The target is Immunity protein 26 from Gammaproteobacteria, possibly just one domain of it.

Target sequence: MKVKYKEGDIFVIPMSNGKYALCQVVFAPKQKFKQAIGFCILSIQDTEEFEEKSSLTSLSFEKFGKVMKVIFTGNQNISKGIWKIIGHTNLTEEKKQLKIFNYAGGLYDGEEEIRRLSVAEYPNYTTMGVSGFELVDNVLINI

Starting nanobody, numbered sequentially along the chain: DVQLQASGGGSVQAGGSLRLSCVASQNINDLDFIGWYRQVPGSQRERVALIGAFFTDYAGSVEGRFTISRDNAKNSIYLQMNNLKPEDSAVYYCRAELYRPYWGQGTQVTVSS

Backbone model:
């Protein structure tokens, strides 16, 4: 990998509609999920510029009728610098909760599986699936 | 809703091979992931192998022996199971994830010693 990144890094995604998503890395795994990243969206904006004002709250968005605050996708674009890192700020405690997820029926905190979930519990947790970049763009343009 | 049709189960002696197939009702590139679980009576379903846009994932007990693959034109995934052992005997389920889980019908795999 060419570009190193870490939790808290702020980066931009150029969107197909000509706008930019300002994003923050909330999950930067190094082991089991090392091919993936998780990120939240801070704003949809017309420029690539980062304003370093505090209190940027992550946006909620819908995916198939479910309200979500985190996207999991491949790490290729951030590693190649296509999604440019333009800043950094420490994750809030709320954002640290975004790496608690259901992966394939296991409840994970980051890369550590805590326990198995029953199917009845699935609605209580974000499902971790690693979305392709076209799906990521489609989510962003509908925010 | 995602509909899944699994096939390819059967009986085989230890050391043998089987290939499971699963056909999805929609483009598998639109799913978060798709793959295989298995279950023996009295136990929870356990992950066997998953495939997504940017990863493959195997349970440790099958790594090196099982291979998951996809054919996007047929909306299908396959599980090639080589060097089968009696402990691989189970009902195998195809699972897709699209904001929630979808399950196919099971297909029985029986490996005799």
């Amino acid at each position: 990998m060419k570009v190193k990144y870490k939790e808290g890094d702020i980066f931009v995604i150029p969107m197909s509609n000509g706008k930019y998503a300002l994003c923050q890395v909330v999950f930067a795994p190094k082991q089991k999920f090392k091919q993936a990243i998780g990120f939240c969206i801070l704003s949809i904006q017309d420029t690539e510029e980062f304003e370093e004002k505090s209190s940027l709250t992550s946006l909620s968005f819908e995916k198939f009728g479910k309200v979500m605050k985190v996207i999991f996708t491949g790490n290729q674009n951030i590693s190649k610098g296509i999604w440019k890192i333009i800043g950094h700020t420490n994750l809030t405690e709320e954002k640290k909760q975004l790496k608690i997820f259901n992966y394939a029926g296991g409840l994970y905190d980051g890369e550590e599986e805590i326990r198995r979930l029953s199917v009845a519990e699935y609605p209580n947790y974000t499902t971790m699936g690693v979305s392709g970049f076209e799906l990521v763009d489609n989510v962003l343009i509908n925010i | 809703d995602v509909q899944l049709q699994a096939s390819g189960g059967g009986s085989v002696q230890a050391g043998g091979s089987l290939r499971l197939s699963c056909v999805a009702s929609q483009n598998i590139n639109d799913l978060d992931f798709i793959g295989w679980y298995r279950q023996v009576p009295g136990s929870q379903r356990e992950r066997v192998a998953l495939i997504g846009a940017f990863f493959t994932d195997y349970a440790g007990s099958v790594e090196g022996r099982f291979t998951i693959s996809r054919d996007n034109a047929k909306n299908s995934i396959y599980l090639q199971m080589n060097n089968l052992k009696p402990e691989d005997s189970a009902v195998y389920y195809c699972r897709a994830e699209l904001y929630r889980p979808y399950w196919g019908q099971g297909t029985q795999v029986t490996v005799s010693s």

Every structure and binding effect described here is computed rather than measured.

## Trial 1: D32N/E97D

The binder's Asp32, in CDR1, forms a salt bridge with target Lys63, hydrogen-bonds to Ser131 and rests against Gly129. Its Glu97, in CDR3, touches target Thr127. D32N/E97D removes the first charge and shortens the second side chain.

The predicted grip stays about as it was, and the starting design remains the incumbent, the best so far. The variant has no reliable pose, so the tie says little about either position.

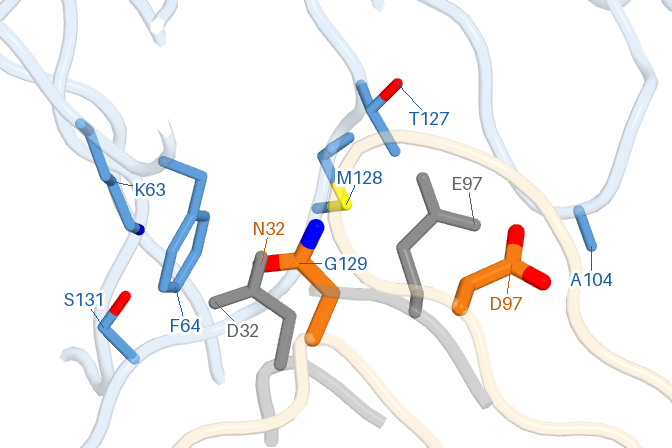
D32N/E97D near target Lys63, Thr127 and Ser131, with old side chains in gray, new ones in orange and target residues in blue. The close-ups each come from a single predicted structure, whose polar contacts are dashed; the text follows the consensus of the predictions, so the two can differ.

## Trial 2: F55G/P101S

F55G/P101S replaces the binder's Phe55, which packs from CDR2 against target Tyr103 and Val130, and its Pro101, which meets target Tyr122 from CDR3.

Predicted affinity falls below the incumbent's, and the pair is dropped. The variant's placement is uncertain. Both mutations remove nonpolar surface and free the backbone, so either could be responsible.

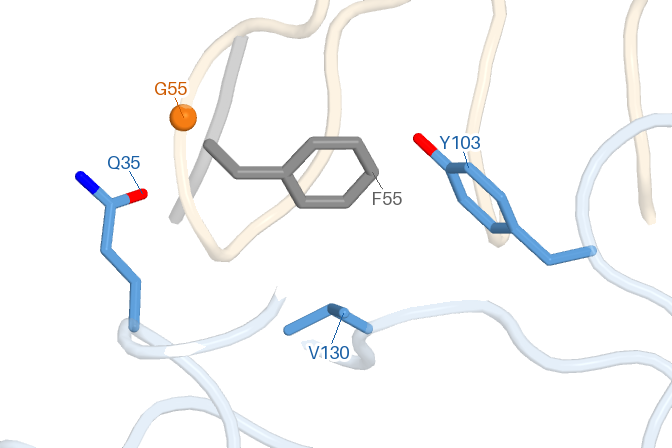
F55G laid onto the earlier design's pose, with target Gln35, Tyr103 and Val130.

## Trial 3: F33Q/Y99M

In the binder, Phe33 of CDR1 lies against target Gly129, and Tyr99 of CDR3 against target Phe64. F33Q/Y99M removes both aromatic rings.

The predicted call is little change in binding, so the incumbent stays. Met99 still packs on target Phe64, while Gln33 only grazes Met128 and Gly129. The binder's Tyr37 loses its hydrogen bond to the backbone of target Ala104. Neither ring looks essential, though a gain could be masking a loss.

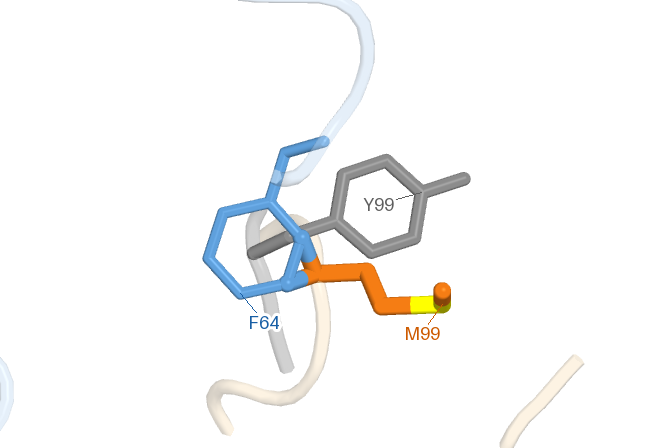
Y99M beside target Phe64, with the old binder laid onto the new pose.

## Trial 4: Y99L

Y99L swaps the binder's Tyr99, the partner of target Phe64, for a smaller, branched hydrocarbon.

This variant is predicted to bind more strongly, and it becomes the incumbent. Leu99 keeps the Phe64 contact and also reaches target Lys63 and Met68. A compact greasy side chain probably fits here better than tyrosine, enough to outweigh losing the hydrogen bond between binder Tyr37 and target Ala104.

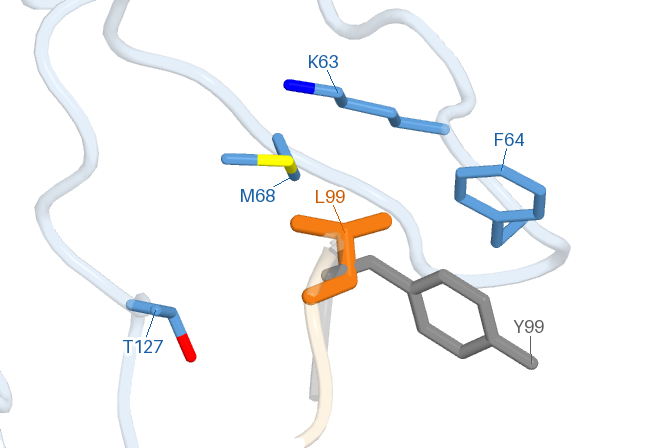
Y99L among target Lys63, Phe64 and Met68.

## Trial 5: D32Q/E97A

D32Q/E97A neutralizes two binder acids: Asp32, which pairs with target Lys63 and touches Gly129, and Glu97, which touches target Thr127.

The modelled grip loosens sharply, and the variant is discarded. No dependable pose emerges. Losing the salt bridge is a plausible cause, but the two mutations cannot be separated here.

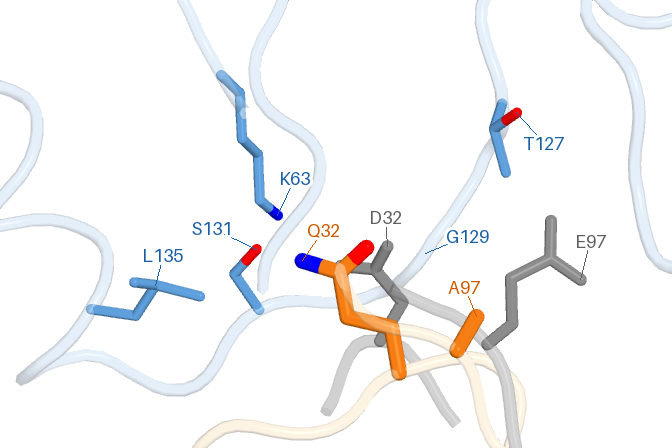
D32Q/E97A laid onto the earlier design's pose, near target Lys63, Thr127 and Gly129.

## Trial 6: D30N/R95G

D30N/R95G changes two binder residues with only faint contacts. Asp30 in CDR1 brushes target Leu135, and Arg95 at the base of CDR3 skims target Ala104 and Tyr122.

Predicted affinity improves greatly, making this the new incumbent. Asn30 still just brushes Leu135, and Gly95 has no lasting contact. Elsewhere, binder Asp32 gains packing on target Val130 and Ser131, and binder Tyr37 on Ala104. CDR3 gives up contacts with target Thr127 and Lys63, and its Leu98 leaves Phe64. Removing the bulky arginine may let the binder settle differently, though neither mutation can claim the credit alone.

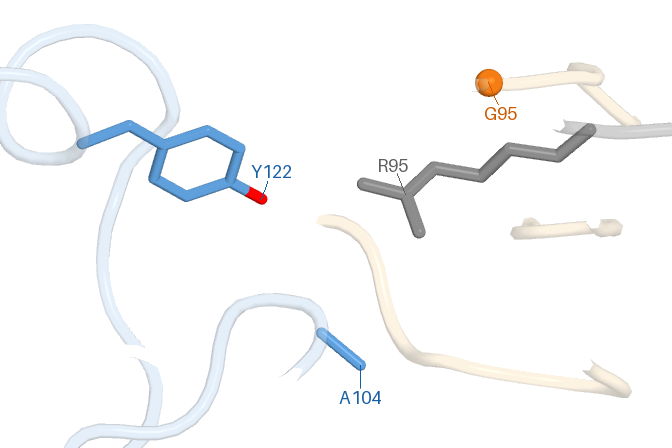
R95G beside target Ala104 and Tyr122.

## Trial 7: F55S/L99I

The binder's Phe55 now rests on target Val130, and its Leu99 on target Phe64, Lys66, Tyr122 and Pro123. F55S/L99I makes the first small and polar and moves the branch of the second.

The prediction is much weaker binding, and the incumbent holds. The complex cannot be modelled with confidence. As in trial 2, the Phe55 ring is gone, which hints that covering Val130 matters, but both trials carry another mutation.

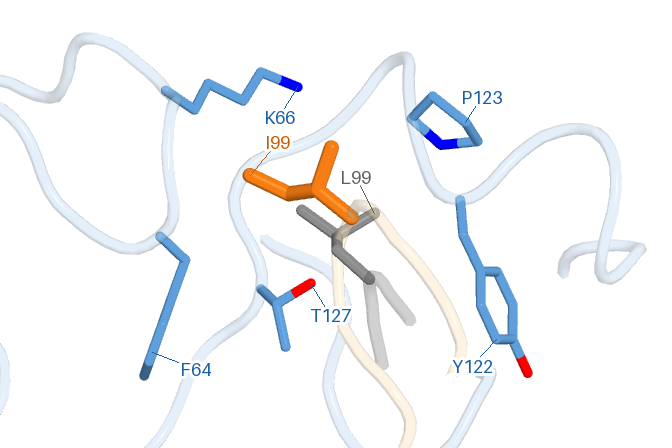
L99I with target Phe64, Lys66, Tyr122 and Pro123.

## Trial 8: F54Y

F54Y adds a hydroxyl to the binder's Phe54, a CDR2 residue nestled against target Gly74, Gln76, Val130, Gly132 and Phe133.

The variant is expected to show weaker binding than the incumbent, which stays. Tyr54 hydrogen-bonds to the backbone of target Phe133 but no longer packs on Val130. Binder Phe33 gains target Tyr103, while contacts with target Arg116, Phe64 and Tyr122 slip away elsewhere. The hydroxyl may shift the ring in a snug site, costing more than the new bond repays.

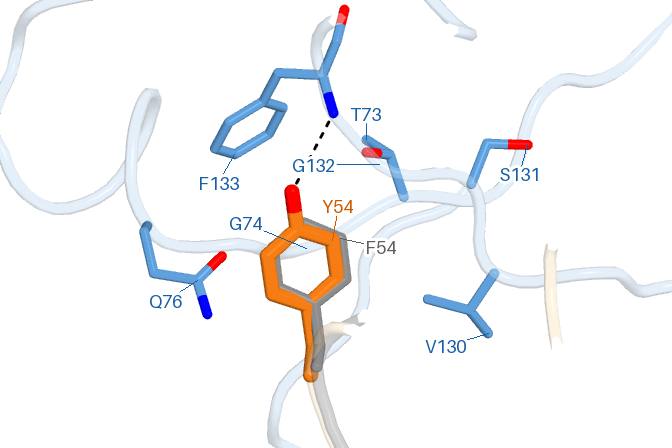
F54Y among target Gly74, Gln76, Val130, Gly132 and Phe133.

## Trial 9: L99I/P101A

L99I/P101A alters the binder's Leu99, which lies against target Phe64, Lys66, Tyr122 and Pro123, and its Pro101, which by now has no steady contact.

The predicted grip tightens, and both mutations enter the incumbent. Ile99 packs only on target Phe64, and Ala101 makes no steady contact either. Binder Leu98 gains target Asn102, while binder Asp32 loses Val130. These contacts don't explain the gain, which may come from a change in loop shape. Isoleucine is evidently acceptable in this setting, adding to the suspicion on F55S in trial 7.

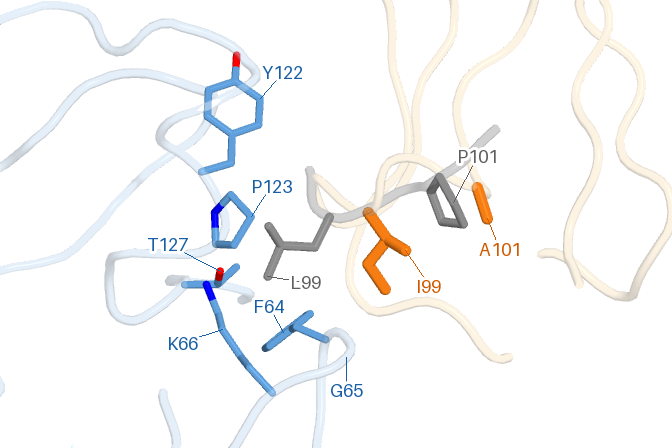
L99I/P101A near target Phe64, Lys66, Tyr122 and Pro123.

## Trial 10: D32Q

The binder's Asp32 holds its salt bridge to target Lys63 and hydrogen bond to Ser131, and packs on Phe64 and Gly129. D32Q substitutes a longer, neutral amide.

Computed affinity drops far below the incumbent's, and the mutation is rejected. There is no trustworthy pose to inspect, but this time the loss belongs to position 32 alone. Charge, length or both could matter.

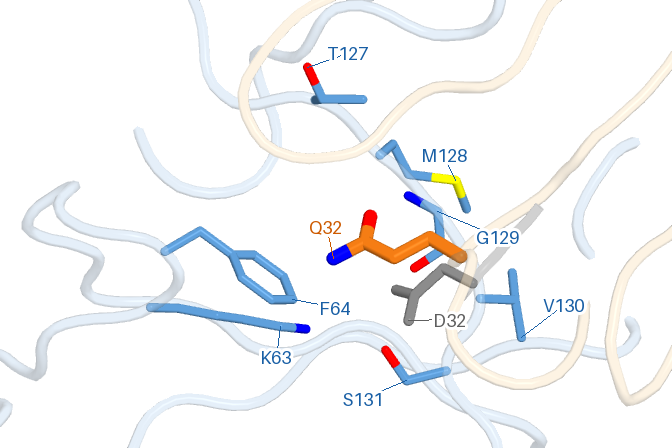
D32Q with target Lys63, Phe64, Gly129 and Ser131.

## Trial 11: D32N

D32N keeps the size of the binder's Asp32, the partner of target Lys63 and Ser131, while removing its charge.

The predicted call is a large loss of binding, so aspartate stays. Asn32 retains the Ser131 hydrogen bond and Gly129 contact, but loses the salt bridge and Phe64. Binder Glu97 moves from target Phe64 to Thr127, and binder Leu98 leaves Asn102 and Ala104. Charge therefore seems key in this incumbent. D32N did tie in trial 1, but alongside E97D, in an earlier design and with an uncertain pose.

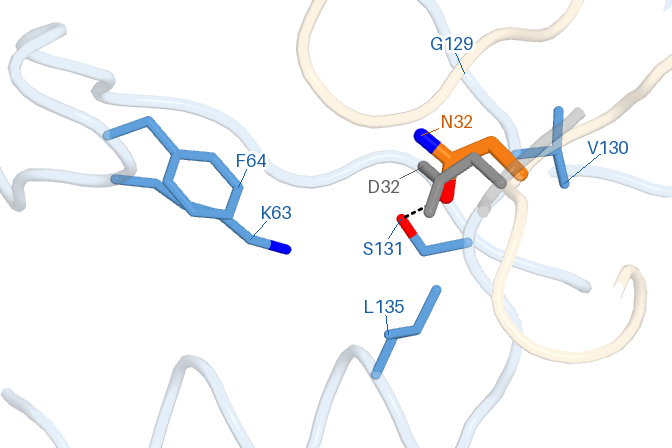
D32N with target Lys63, Phe64, Gly129 and Ser131.

## Trial 12: D32Q/I99W

D32Q/I99W replaces the binder's Asp32, paired with target Lys63, and puts a large aromatic ring in place of its Ile99, which touches target Phe64.

The variant is predicted to bind far more weakly than the incumbent and is set aside. Its pose is unresolved. D32Q alone was already costly, so we learn only that tryptophan does not rescue it.

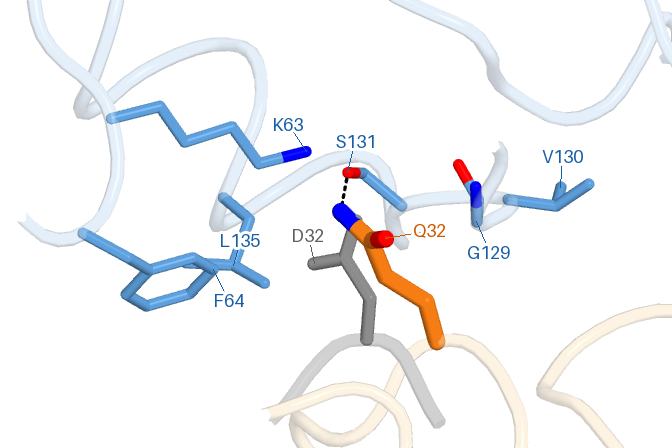
D32Q near target Lys63, Phe64 and Ser131.

## Trial 13: L50F/F54Y

L50F/F54Y enlarges two CDR2 residues of the binder. Leu50 sits against target Tyr103 and Ala104, while Phe54 touches target Gly74, Gln76 and the stretch from Val130 to Phe133.

The modelled grip slackens greatly, and neither mutation is kept. No convincing pose is found. F54Y was already unfavorable in an earlier design, and a ring at position 50 may add crowding, though its share is unknown.

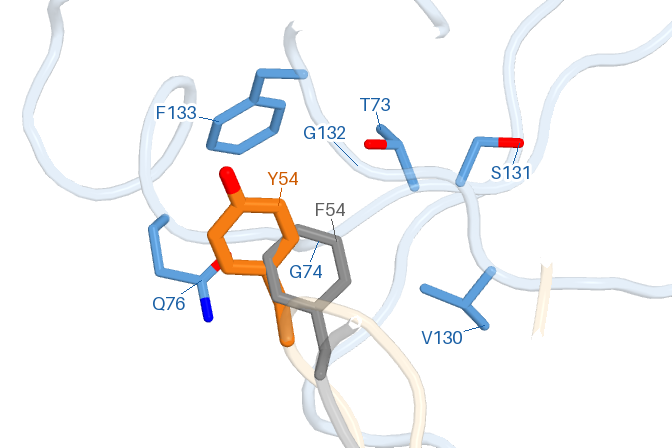
F54Y with target Gly74, Gln76, Val130 and Phe133.

## Trial 14: G95R/R100G

G95R/R100G restores arginine at the binder's Gly95, which has no steady contact, and removes its Arg100, which only skims target Val119 and Ala120.

Predicted affinity is much diminished, leaving the incumbent in place. Arg95 packs on target Tyr122, while Gly100 makes no lasting contact. Binder Phe33 gains target Tyr103 and Val130, and binder Phe55 gains Gln35. However, binder Asp32 and Glu97 leave target Phe64, and binder Gln44 leaves Arg116. The binder seems to shift, and either mutation could be the cause.

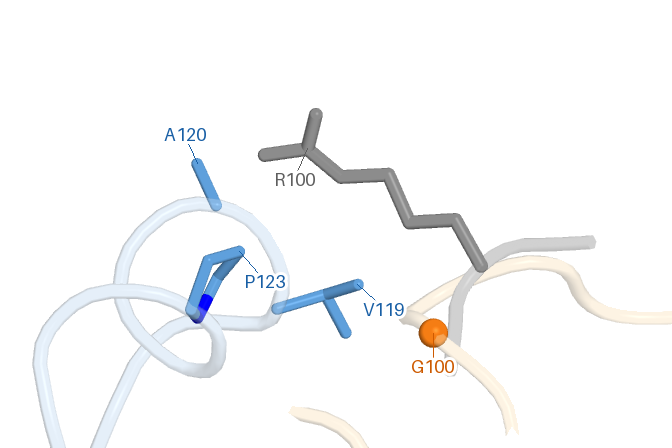
R100G near target Val119, Ala120 and Pro123.

## Trial 15: R100G

R100G alone strips the side chain from the binder's Arg100, at the fringe of target Val119 and Ala120.

The prediction is far weaker binding, and the arginine is retained. Gly100 has no steady contact. Binder Asp32 and Phe33 gain packing around target Val130, but framework residues Gln44 and Arg45 lose target Arg116, Ser118 and Val119. Arg100 may support that edge of the interface indirectly, or glycine may make CDR3 too flexible. This mutation could account for trial 14 without any help from G95R.

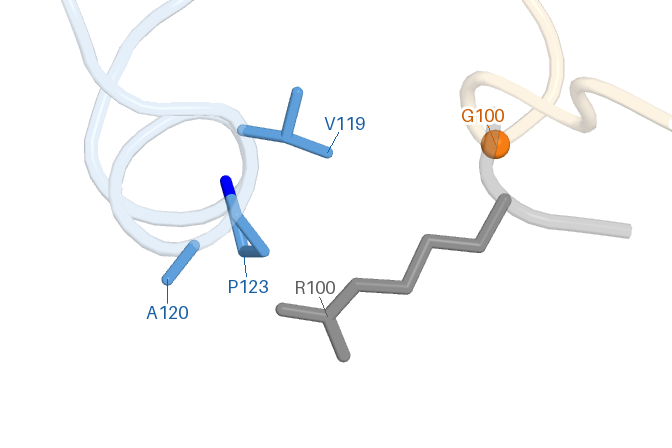
R100G with target Val119, Ala120 and Pro123.

## Trial 16: I99T

I99T keeps the branching of the binder's Ile99, which packs on target Phe64, but makes it smaller and polar.

This variant is expected to bind more weakly than the incumbent and is not kept. Thr99 hardly reaches Phe64. Binder Asp32 trades target Phe64 for Val130, and binder Leu98 loses Asn102. Threonine probably offers too little hydrocarbon to cover the target's ring.

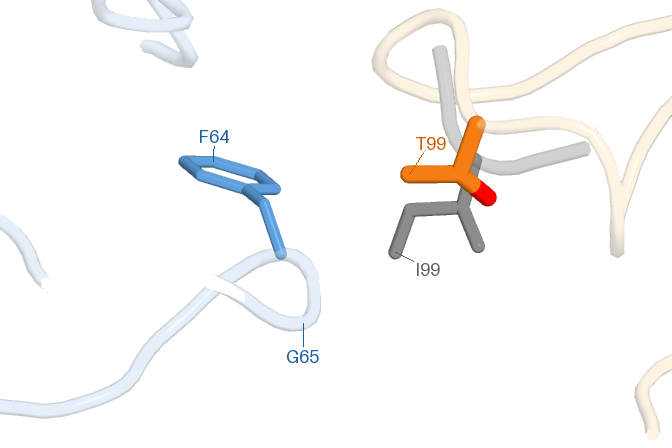
I99T beside target Phe64 and Gly65.

## Trial 17: D32Y/I99L

D32Y/I99L puts an aromatic ring at the binder's Asp32, the partner of target Lys63 and Ser131, and returns its Ile99, on target Phe64, to leucine.

The predicted grip becomes much looser, and the incumbent stands. Tyr32 packs on target Lys63, Phe64 and Gly129, without the salt bridge or hydrogen bond. Leu99 still meets Phe64, but binder Glu97 and Leu98 lose contacts. Since leucine served well earlier, D32Y is the likelier cause, although it is not isolated.

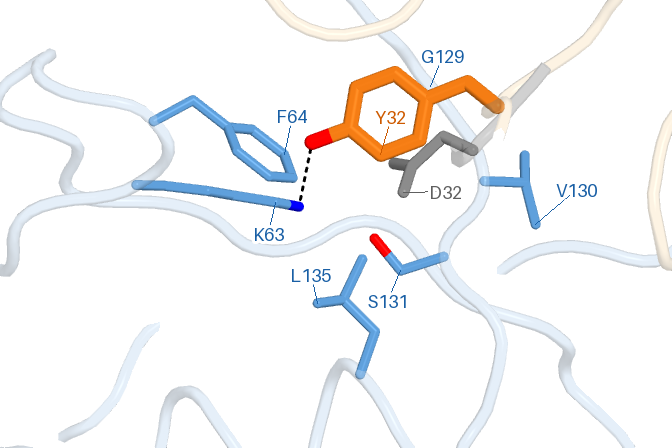
D32Y with target Lys63, Phe64, Gly129 and Ser131.

## Trial 18: D32Q/E97A

D32Q/E97A returns in the current incumbent, where binder Asp32 pairs with target Lys63 and binder Glu97 lies against target Phe64.

Computed affinity falls steeply, and the pair is dropped. The pose is again too uncertain to read. D32Q is enough for a loss this large, leaving the role of Glu97 open.

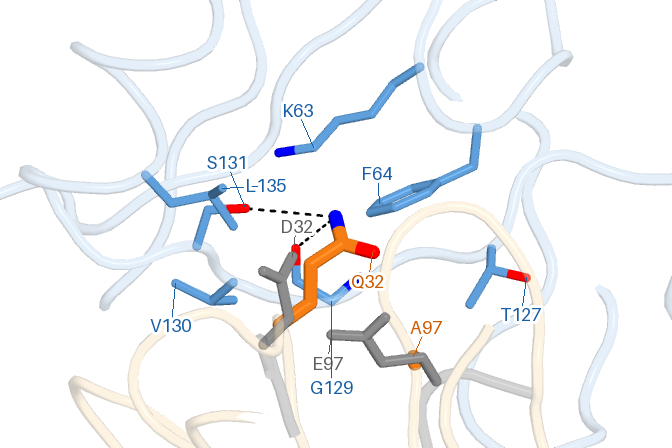
D32Q/E97A near target Lys63, Phe64, Thr127 and Ser131.

## The final design

The best design comes from trial 9 and carries D30N/R95G/Y99I/P101A. It is predicted to bind far better than the start, with a confidently modelled interface.

Final sequence: DVQLQASGGGSVQAGGSLRLSCVASQNINNLDFIGWYRQVPGSQRERVALIGAFFTDYAGSVEGRFTISRDNAKNSIYLQMNNLKPEDSAVYYCGAELIRAYWGQGTQVTVSS

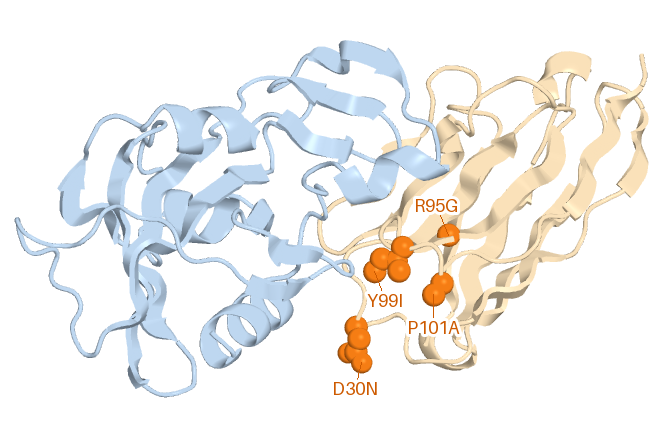
The whole final complex, with the target in pale blue, the binder in pale orange and side chains that differ from the start as orange spheres.

## What this target wants

The predictions favor a short acid at binder position 32, pairing with target Lys63 and hydrogen-bonding to Ser131. They also favor a medium-sized hydrophobe, isoleucine or leucine, at position 99 against target Phe64.

In CDR2, phenylalanine is preferred to tyrosine at position 54, beside target Gly74 and Phe133. Binder Phe55 on target Val130 and binder Leu50 on target Tyr103 and Ala104 look worth keeping, though neither was changed alone. Binder Leu98 covers target Asn102, Ala104 and Tyr122, and framework residues 44 to 46 meet target Arg116 to Val119, including a salt bridge from Glu46 to Arg116. Those residues were never mutated.

Away from the main contacts, the models favor Asn30 with Gly95 as a pair, Ala101 alongside Ile99, and keeping Arg100 despite its faint contact. They argue against neutral residues at position 32, a hydroxyl on the ring at 54, a small polar side chain at 99 and glycine at 100.